Side-chain replacements in a nanobody against a VOC family protein

The target was an Actinomycetes protein of the VOC (vicinal oxygen chelate) family, possibly a single domain of it. Its site comprised strands and loops where exposed hydrophobic side chains lay among charged ones. All structures and binding effects described here came from prediction rather than measurement.

Target sequence: MRVIRVMADLRVADVEAAKSFYTDYLGLSTEEFNMGWVARYTSPDSRANVQLVTRDATAPEDPVISVHVDDVEGAYEDAQKLGYEIVHPLT

Starting nanobody: EVQLVESGGGLVQPGGSLRLSCTTSTSLSSIDIVGWYRQAPGKQRELVASIIFGGSTYYADSMKGRFTISRDNARNTVFLEMNNLTTEDTAVYYCNAVRSRDGSPAEDYWGQGTQVTVSS

Predicted starting complex, target first:
């Protein structure tokens, strides 16, 4: 398994009220998307990023980190072999 | 480019149920957000439900408890289960996909829509 990207999911009351800290203070000025209930801000100079999620969003399991991998099914199988808890089966 | 094909719309009586499907031309694992929007005649398009990579879901307040969004990665399909439908749910339902490349603004993709009509 090779991790491609690590993203931090941060719960906020309101994306628009919260975003200037990340965009202006932290320099995560690239808005990859903003759906109102979720937005992703990324550094133009690095891979640093955050994902802001409103408290109104339903998380099936309150996720802290979202990880993009090159082989989702391989990562799933490895988690099963190592005995990690699978909260939502791969479908 | 991501192509989206909606299906499952139709005519249903008040109190009825429908399941909409949105099939994507690329792997769902490459798509950051899939959402269902709807637009009734003379109204603006509005978000109905959305699901992000990682599984978090969001529902507009009027849909909570009646609608359920889910995904089937093996079939590259996102579903919207709609229950207890009323005439106010009559609209064209659109699938939307948001795909970001690392560090770049995301691209939006839209399907052509599927008509849902709730009428007695």
């Amino acid at each position: 398994m090779r991790v491609i990207r690590v993203m931090a999911d941060l719960r906020v009351a309101d994306v628009e009220a919260a975003k200037s800290f990340y965009t202006d203070y932290l320099g995560l000025s690239t808005e990859e998307f903003n759906m109102g209930w979720v937005a992703r801000y990324t550094s133009p100079d690095s891979r640093a990023n955050v994902q802001l999620v409103t408290r109104d969003a339903t998380a099936p399991e309150d996720p802290v980190i979202s990880v993009h991998v090159d082989d989702v099914e391989g990562a799933y199988e490895d988690a099963q072999k190592l005995g990690y808890e699978i909260v939502h089966p791969l479908t | 480019e991501v192509q989206l094909v909606e299906s499952g719309g139709g005519l249903v009586q008040p109190g009825g149920s429908l399941r909409l499907s949105c099939t994507t031309s690329t792997s769902l694992s490459s798509i950051d957000i899939v959402g269902w929007y709807r637009q009734a005649p003379g109204k603006q398009r509005e978000l109905v439900a959305s699901i992000i990579f990682g599984g978090s879901t969001y529902y507009a307040d009027s849909m909570k408890g009646r609608f359920t969004i889910s995904r089937d990665n093996a079939r590259n399909t996102v579903f919207l289960e709609m229950n207890n439908l009323t005439t106010e749910d009559t609209a064209v339902y659109y699938c939307n996909a948001v795909r970001s490349r690392d560090g770049s603004p995301a691209e939006d993709y839209w399907g052509q829509g599927t008509q849902v009509t709730v009428s007695s």

Numbering runs sequentially along each chain, without an antibody scheme, and residues belong to the nanobody unless assigned to the target. Initially, CDR1 lay against target Phe33, Met35 and Arg40, CDR2 against target Trp37, Asp56 and Thr58, and CDR3 around target Glu32. Each mutant was built from and compared with the parent, the best design up to that point.

1. Asp32 to Gly, Tyr58 to His, Ser100 to Pro and Gly103 to Tyr gave a poorer predicted binder, with no reliable placement on the target. In the parent, Asp32 formed a salt bridge with target Arg40, while Ser100 and the Gly103 backbone hydrogen-bonded to target Glu32. Removing the carboxylate and constraining CDR3 may both have hurt.

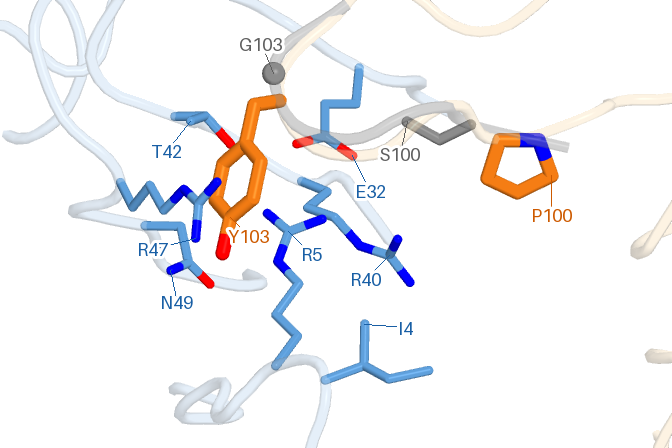
Gly103 to Tyr and Ser100 to Pro near target Arg5, Glu32 and Arg40, with old side chains gray, new ones orange and target residues blue. In every panel, a dashed line is a polar contact in that particular model; some don't hold up in repeat predictions, and the text doesn't count them.

2. With Ser50 to Leu, Tyr58 to Phe and Ala106 to Glu, the mutant was less likely to bind, by the model. Its position was uncertain. Ser50 and Tyr58 had rested against target Trp37, where leucine might crowd the ring, and Ala106 had bonded backbone to backbone with target Glu32, which might repel another glutamate.

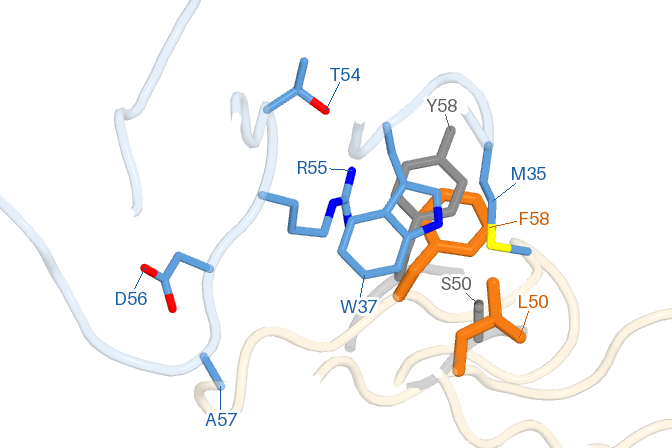
Tyr58 to Phe and Ser50 to Leu beside target Trp37 and Asp56.

3. A poorer predicted binder resulted from Asp32 to Thr, Phe53 to Leu and Ser100 to Tyr. No dependable complex emerged. Phe53 had lacked a consistent contact, so suspicion fell on the other two: threonine could not form the salt bridge to target Arg40, and tyrosine was perhaps too large beside target Glu32.

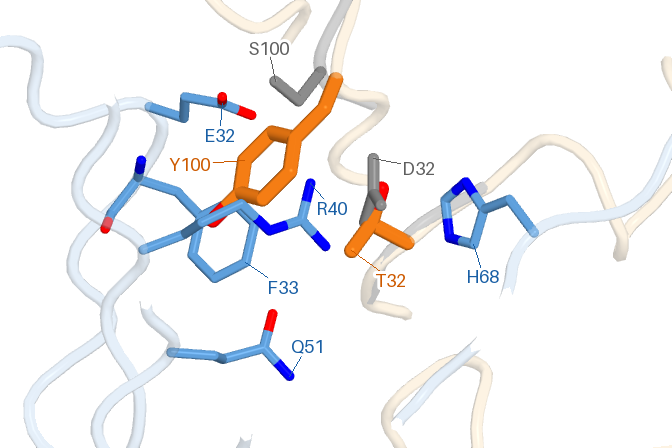
Ser100 to Tyr and Asp32 to Thr, overlaid on the parent's pose near target Glu32, Phe33 and Arg40.

4. Phe53 to Gln, Ser100 to Tyr and Ser104 to Met also made binding less likely, by the model, and left the arrangement unresolved. Ser104 had only grazed target Thr30 and Glu32. Asp32 was intact this time, strengthening the suspicion about bulk at position 100.

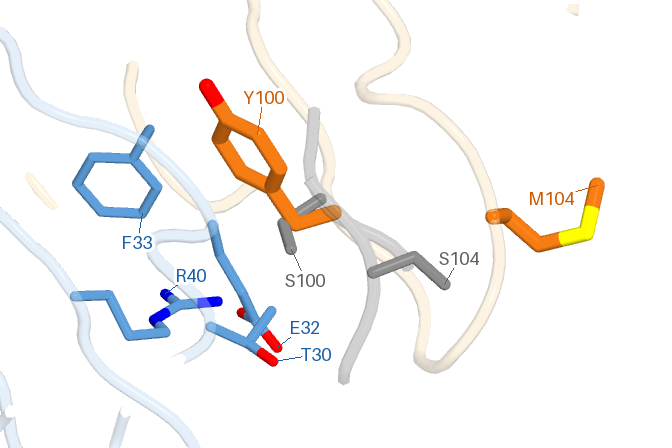
Ser100 to Tyr and Ser104 to Met near target Thr30, Glu32 and Phe33.

5. The mutant carrying Ser50 to Arg, Tyr58 to Ala, Gly103 to Glu and Ala106 to Pro was a poorer predicted binder. It could not be placed with confidence. Alanine removed a ring that had covered target Trp37, and proline lacks the amide hydrogen that the backbone bond to target Glu32 may have required.

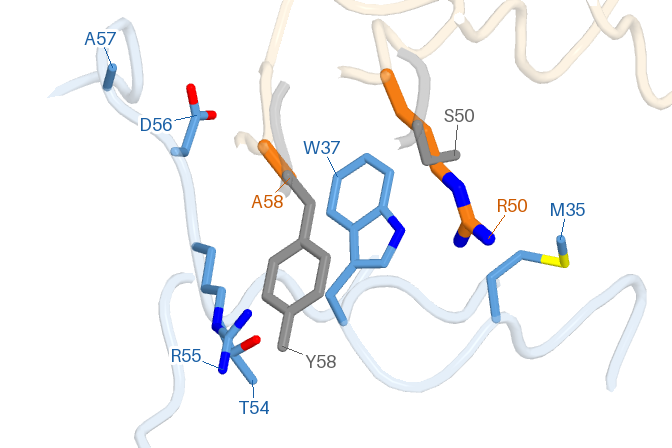
Tyr58 to Ala and Ser50 to Arg beside target Met35, Trp37 and Asp56.

6. Ser29 to Phe, Ser56 to Trp and Arg101 to Pro produced a far better predicted binder. Both serines had contributed little contact. Now Phe29 reached target Val72 and Leu90, and Trp56 lay against target Asp9, Val53, Thr58 and Ala59. Framework Asn73 gained a hydrogen bond to the backbone of target Thr91, while position 101 stayed peripheral. The rings probably helped by burying more surface, although neither was tested alone. This mutant became the parent.

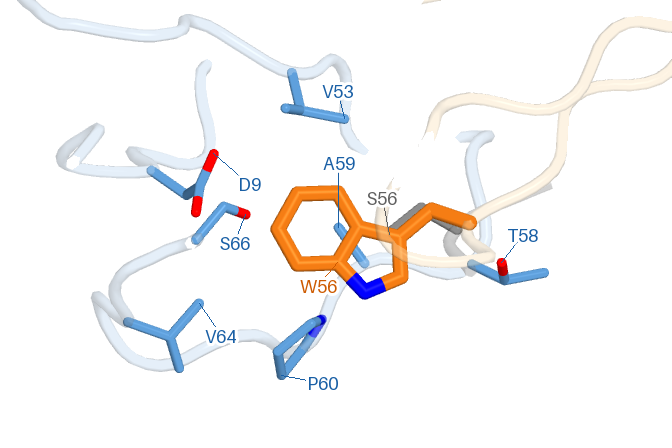
Ser56 to Trp among target Asp9, Val53, Thr58 and Ala59.

7. After Phe29 to Tyr, Ser100 to His and Gly103 to Ala, binding was far less likely, by the model. Tyr29 kept the packing on target Val72 and Leu90, but His100 lost the hydrogen bond to target Glu32. Pro105 left target Thr30, and Ala106 lost its hold on target Glu32 and Phe33, suggesting that the larger side chains had displaced CDR3.

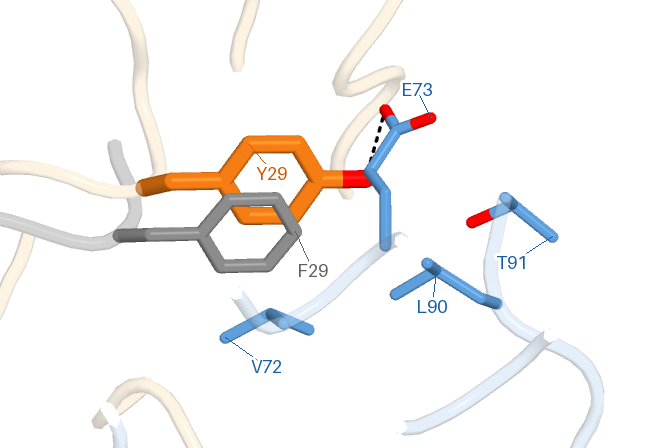
Phe29 to Tyr beside target Val72 and Leu90.

8. Asp32 to Glu, Trp56 to Met and Ser100 to Tyr yielded a far poorer predicted binder, without a trustworthy pose. Glutamate preserved the charge that had faced target Arg40 but lengthened its reach, and flexible methionine was unlikely to reproduce the broad packing of Trp56. Tyr100 was again a suspect.

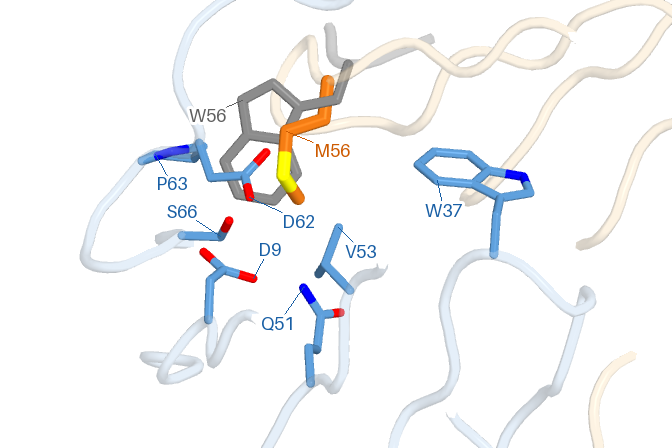
Trp56 to Met near target Asp9, Trp37 and Val53.

9. The model judged Ile52 to Leu, Trp56 to Asn and Ser104 to Leu far less likely to bind. Leu52 kept target Val38 but lost target Phe33 and Trp37. Asn56 exchanged the tryptophan's contacts for target Trp37 alone, and Thr57 lost its backbone bond to target Thr58. Position 104 remained marginal. Salt bridges gained from Asp102 to target Arg5 and Arg47 apparently could not offset the loosened CDR2.

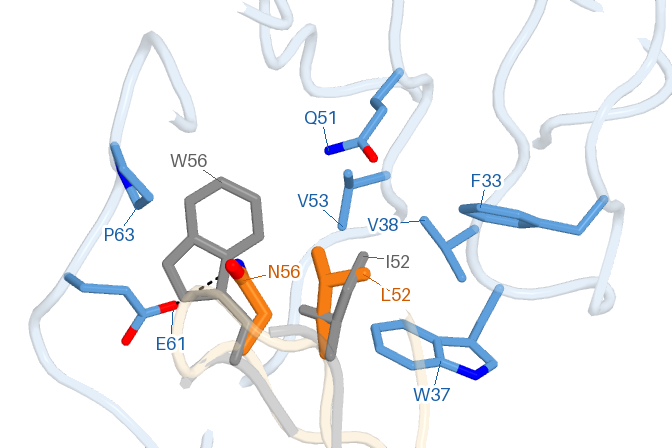
Trp56 to Asn and Ile52 to Leu near target Phe33, Trp37, Val38 and Val53.

10. Phe29 to Tyr, Ser50 to Thr and Ser100 to Gly made a far poorer predicted binder. Tyr29 packed as before and Thr50 added a hydrogen bond to target Trp37, but Gly100 scarcely reached target Glu32. Asp102 gained the same salt bridges, while Asn73 lost target Thr91 and Pro105 lost target Thr30. Glycine may have made CDR3 too flexible, though Tyr29, shared with mutant 7, could not be cleared.

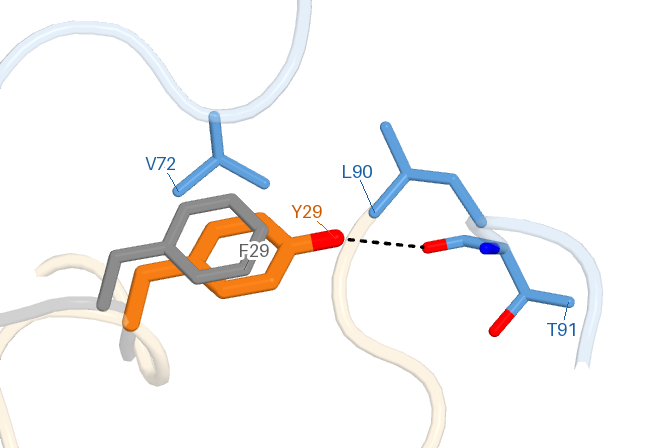
Phe29 to Tyr near target Val72, Leu90 and Thr91.

11. Ile33 to Val, Phe53 to Tyr, Asn96 to Leu and Ser100 to Ala gave a better predicted binder. Val33 retained target Phe33 and Met35. Previously marginal, positions 53 and 96 now packed on target His68 and Met35 respectively, and framework Tyr37 joined in against the methionine. Ala100 touched target Glu32 and Phe33 without the serine's hydrogen bond. The added packing seemingly outweighed contacts lost by Asp32, Val98 and Ala106, and the approach of Asp61 to the like-charged target Asp56. All four replacements were carried forward.

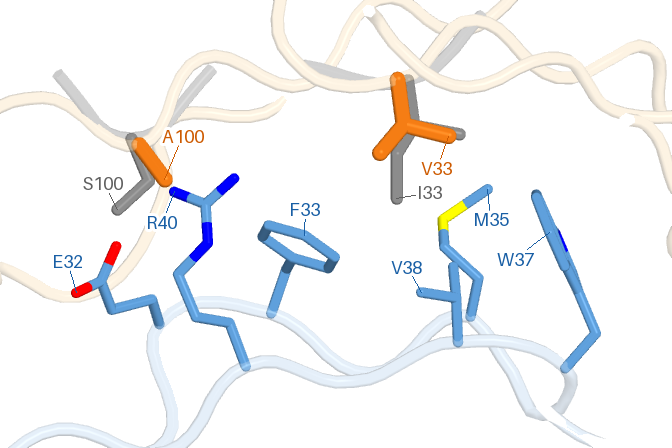
Ser100 to Ala and Ile33 to Val near target Glu32, Phe33 and Met35.

12. Leu96 to Asn, Arg99 to Ile, Ala100 to Ser and Ser104 to Glu left the mutant less likely to bind, by the model. Ser100 recovered its hydrogen bond to target Glu32, but Asn96 only brushed target Met35. Positions 99 and 104 still made little or no contact. The result suggested that leucine's nonpolar packing mattered, although Glu104 also brought negative charge near target Glu32.

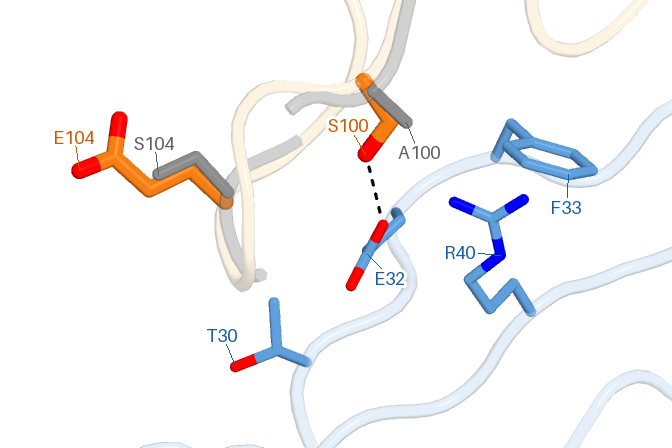
Ala100 to Ser and Ser104 to Glu near target Thr30, Glu32 and Phe33.

13. A far poorer predicted binder came from Asp32 to Pro, Tyr53 to Met, Ser104 to Thr and Pro105 to Leu. Its binding mode was undetermined. In the parent, Asp32 had engaged target Arg40 and His68, and Tyr53 had also leaned on that histidine. Losing both the carboxylate and the ring was a plausible cause.

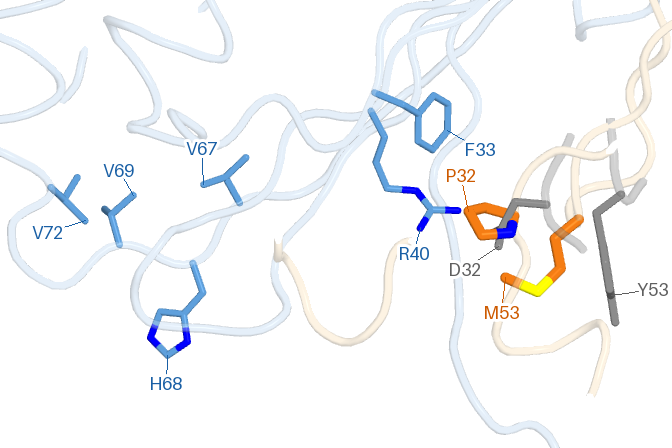
Asp32 to Pro and Tyr53 to Met near target Arg40 and His68.

14. With Phe29 to Trp, Gly54 to Ala and Pro105 to Ile, the mutant was more likely to bind, by the model. Trp29 kept target Val72 and Leu90 and added a hydrogen bond to target Glu73, presumably through its indole NH. Ala54 just reached target Ser66, Ile105 touched target Thr30 more lightly than proline had, and Ala106 regained target Phe33. Trp29 offered the likeliest explanation, and the three replacements together defined the new parent.

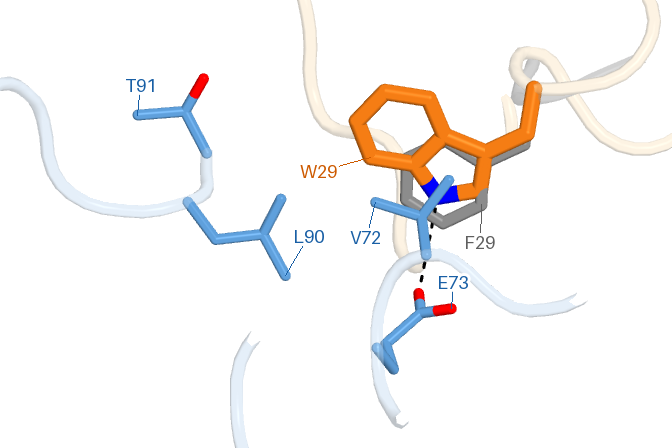
Phe29 to Trp beside target Val72, Glu73 and Leu90.

15. Asp32 to Thr, Asp102 to Thr and Ala106 to Ile resulted in a far poorer predicted binder. The threonines made packing contacts but forfeited the salt bridges to target Arg40 and Arg47. Ile106 lost both the backbone bond to target Glu32 and the contact with target Phe33, perhaps through its branched bulk. New hydrogen bonds from Tyr53 to target Gln51 and Ser66 did not compensate.

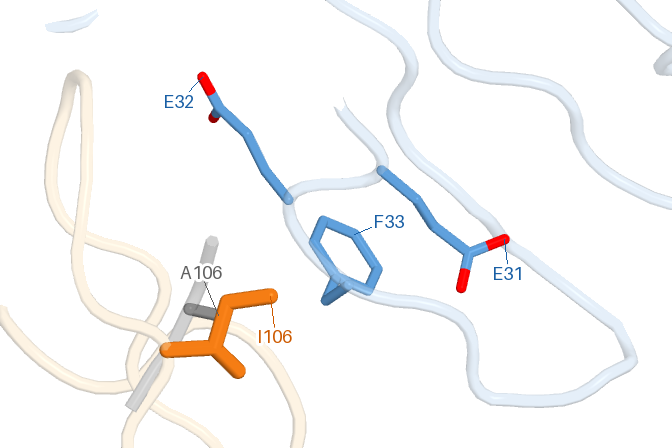
Ala106 to Ile beside target Glu31, Glu32 and Phe33.

16. Trp29 to Phe, Tyr53 to Arg and Trp56 to Phe made binding far less likely, by the model. Phe29 gave up the hydrogen bond to target Glu73, while Arg53 gained one to target His68. Phe56 acquired target Trp37 but lost target Thr58 and Val64, suggesting that the smaller ring filled this region less well.

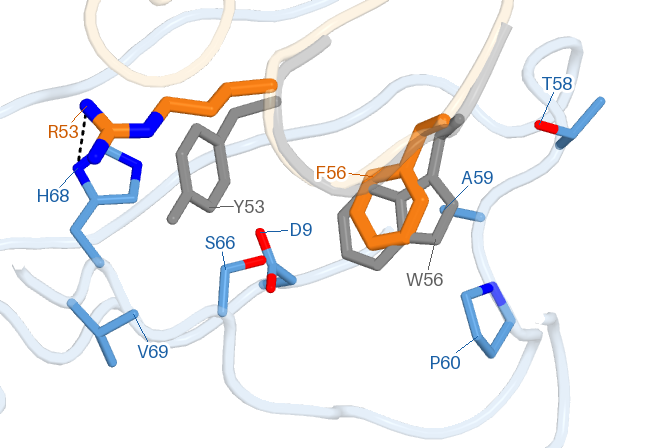
Trp56 to Phe and Tyr53 to Arg near target Asp9, Thr58, Pro60 and His68.

Mutant 14 was the best design overall, combining the replacements of mutants 6, 11 and 14. It was a far better predicted binder than the starting nanobody, with a confidently modelled interface.

Final nanobody: EVQLVESGGGLVQPGGSLRLSCTTSTSLWSIDVVGWYRQAPGKQRELVASIIYAGWTYYADSMKGRFTISRDNARNTVFLEMNNLTTEDTAVYYCLAVRAPDGSIAEDYWGQGTQVTVSS

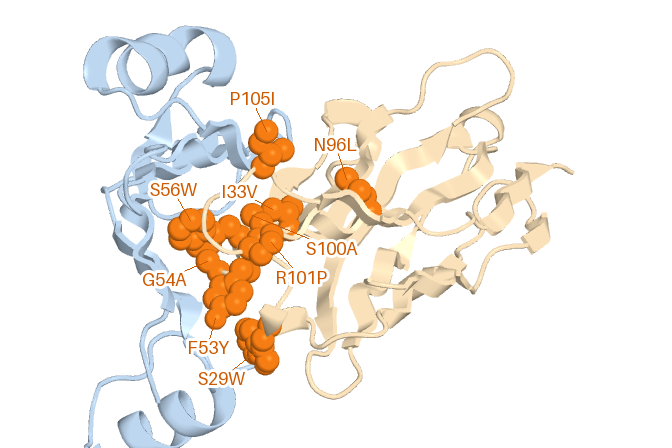
The final complex, with the target pale blue, the nanobody pale orange and side chains differing from the start as orange spheres.

Although no replacement was tested singly, the predictions favored large aromatic side chains around a closely fitted center. Tryptophan suited position 29, against target Val72, Leu90 and Glu73, and position 56, over target Val53 and the Thr58 to Pro60 loop. Tyr53 met target His68, and Leu96 and Val33 supplied nonpolar surface for target Met35. Ser50, Ile52 and Tyr58 covered target Trp37, while Asp32 and Asp102 answered target Arg40 and Arg47.

Near target Glu32 and Phe33, the predictions favored small side chains: alanine at 100 and 106, with the backbone of 106 free to hydrogen-bond. They argued against bulk, glycine or proline at 100, replacing Asp32, or shrinking Trp56, and extra polar contacts did not rescue mutants that had lost packing elsewhere.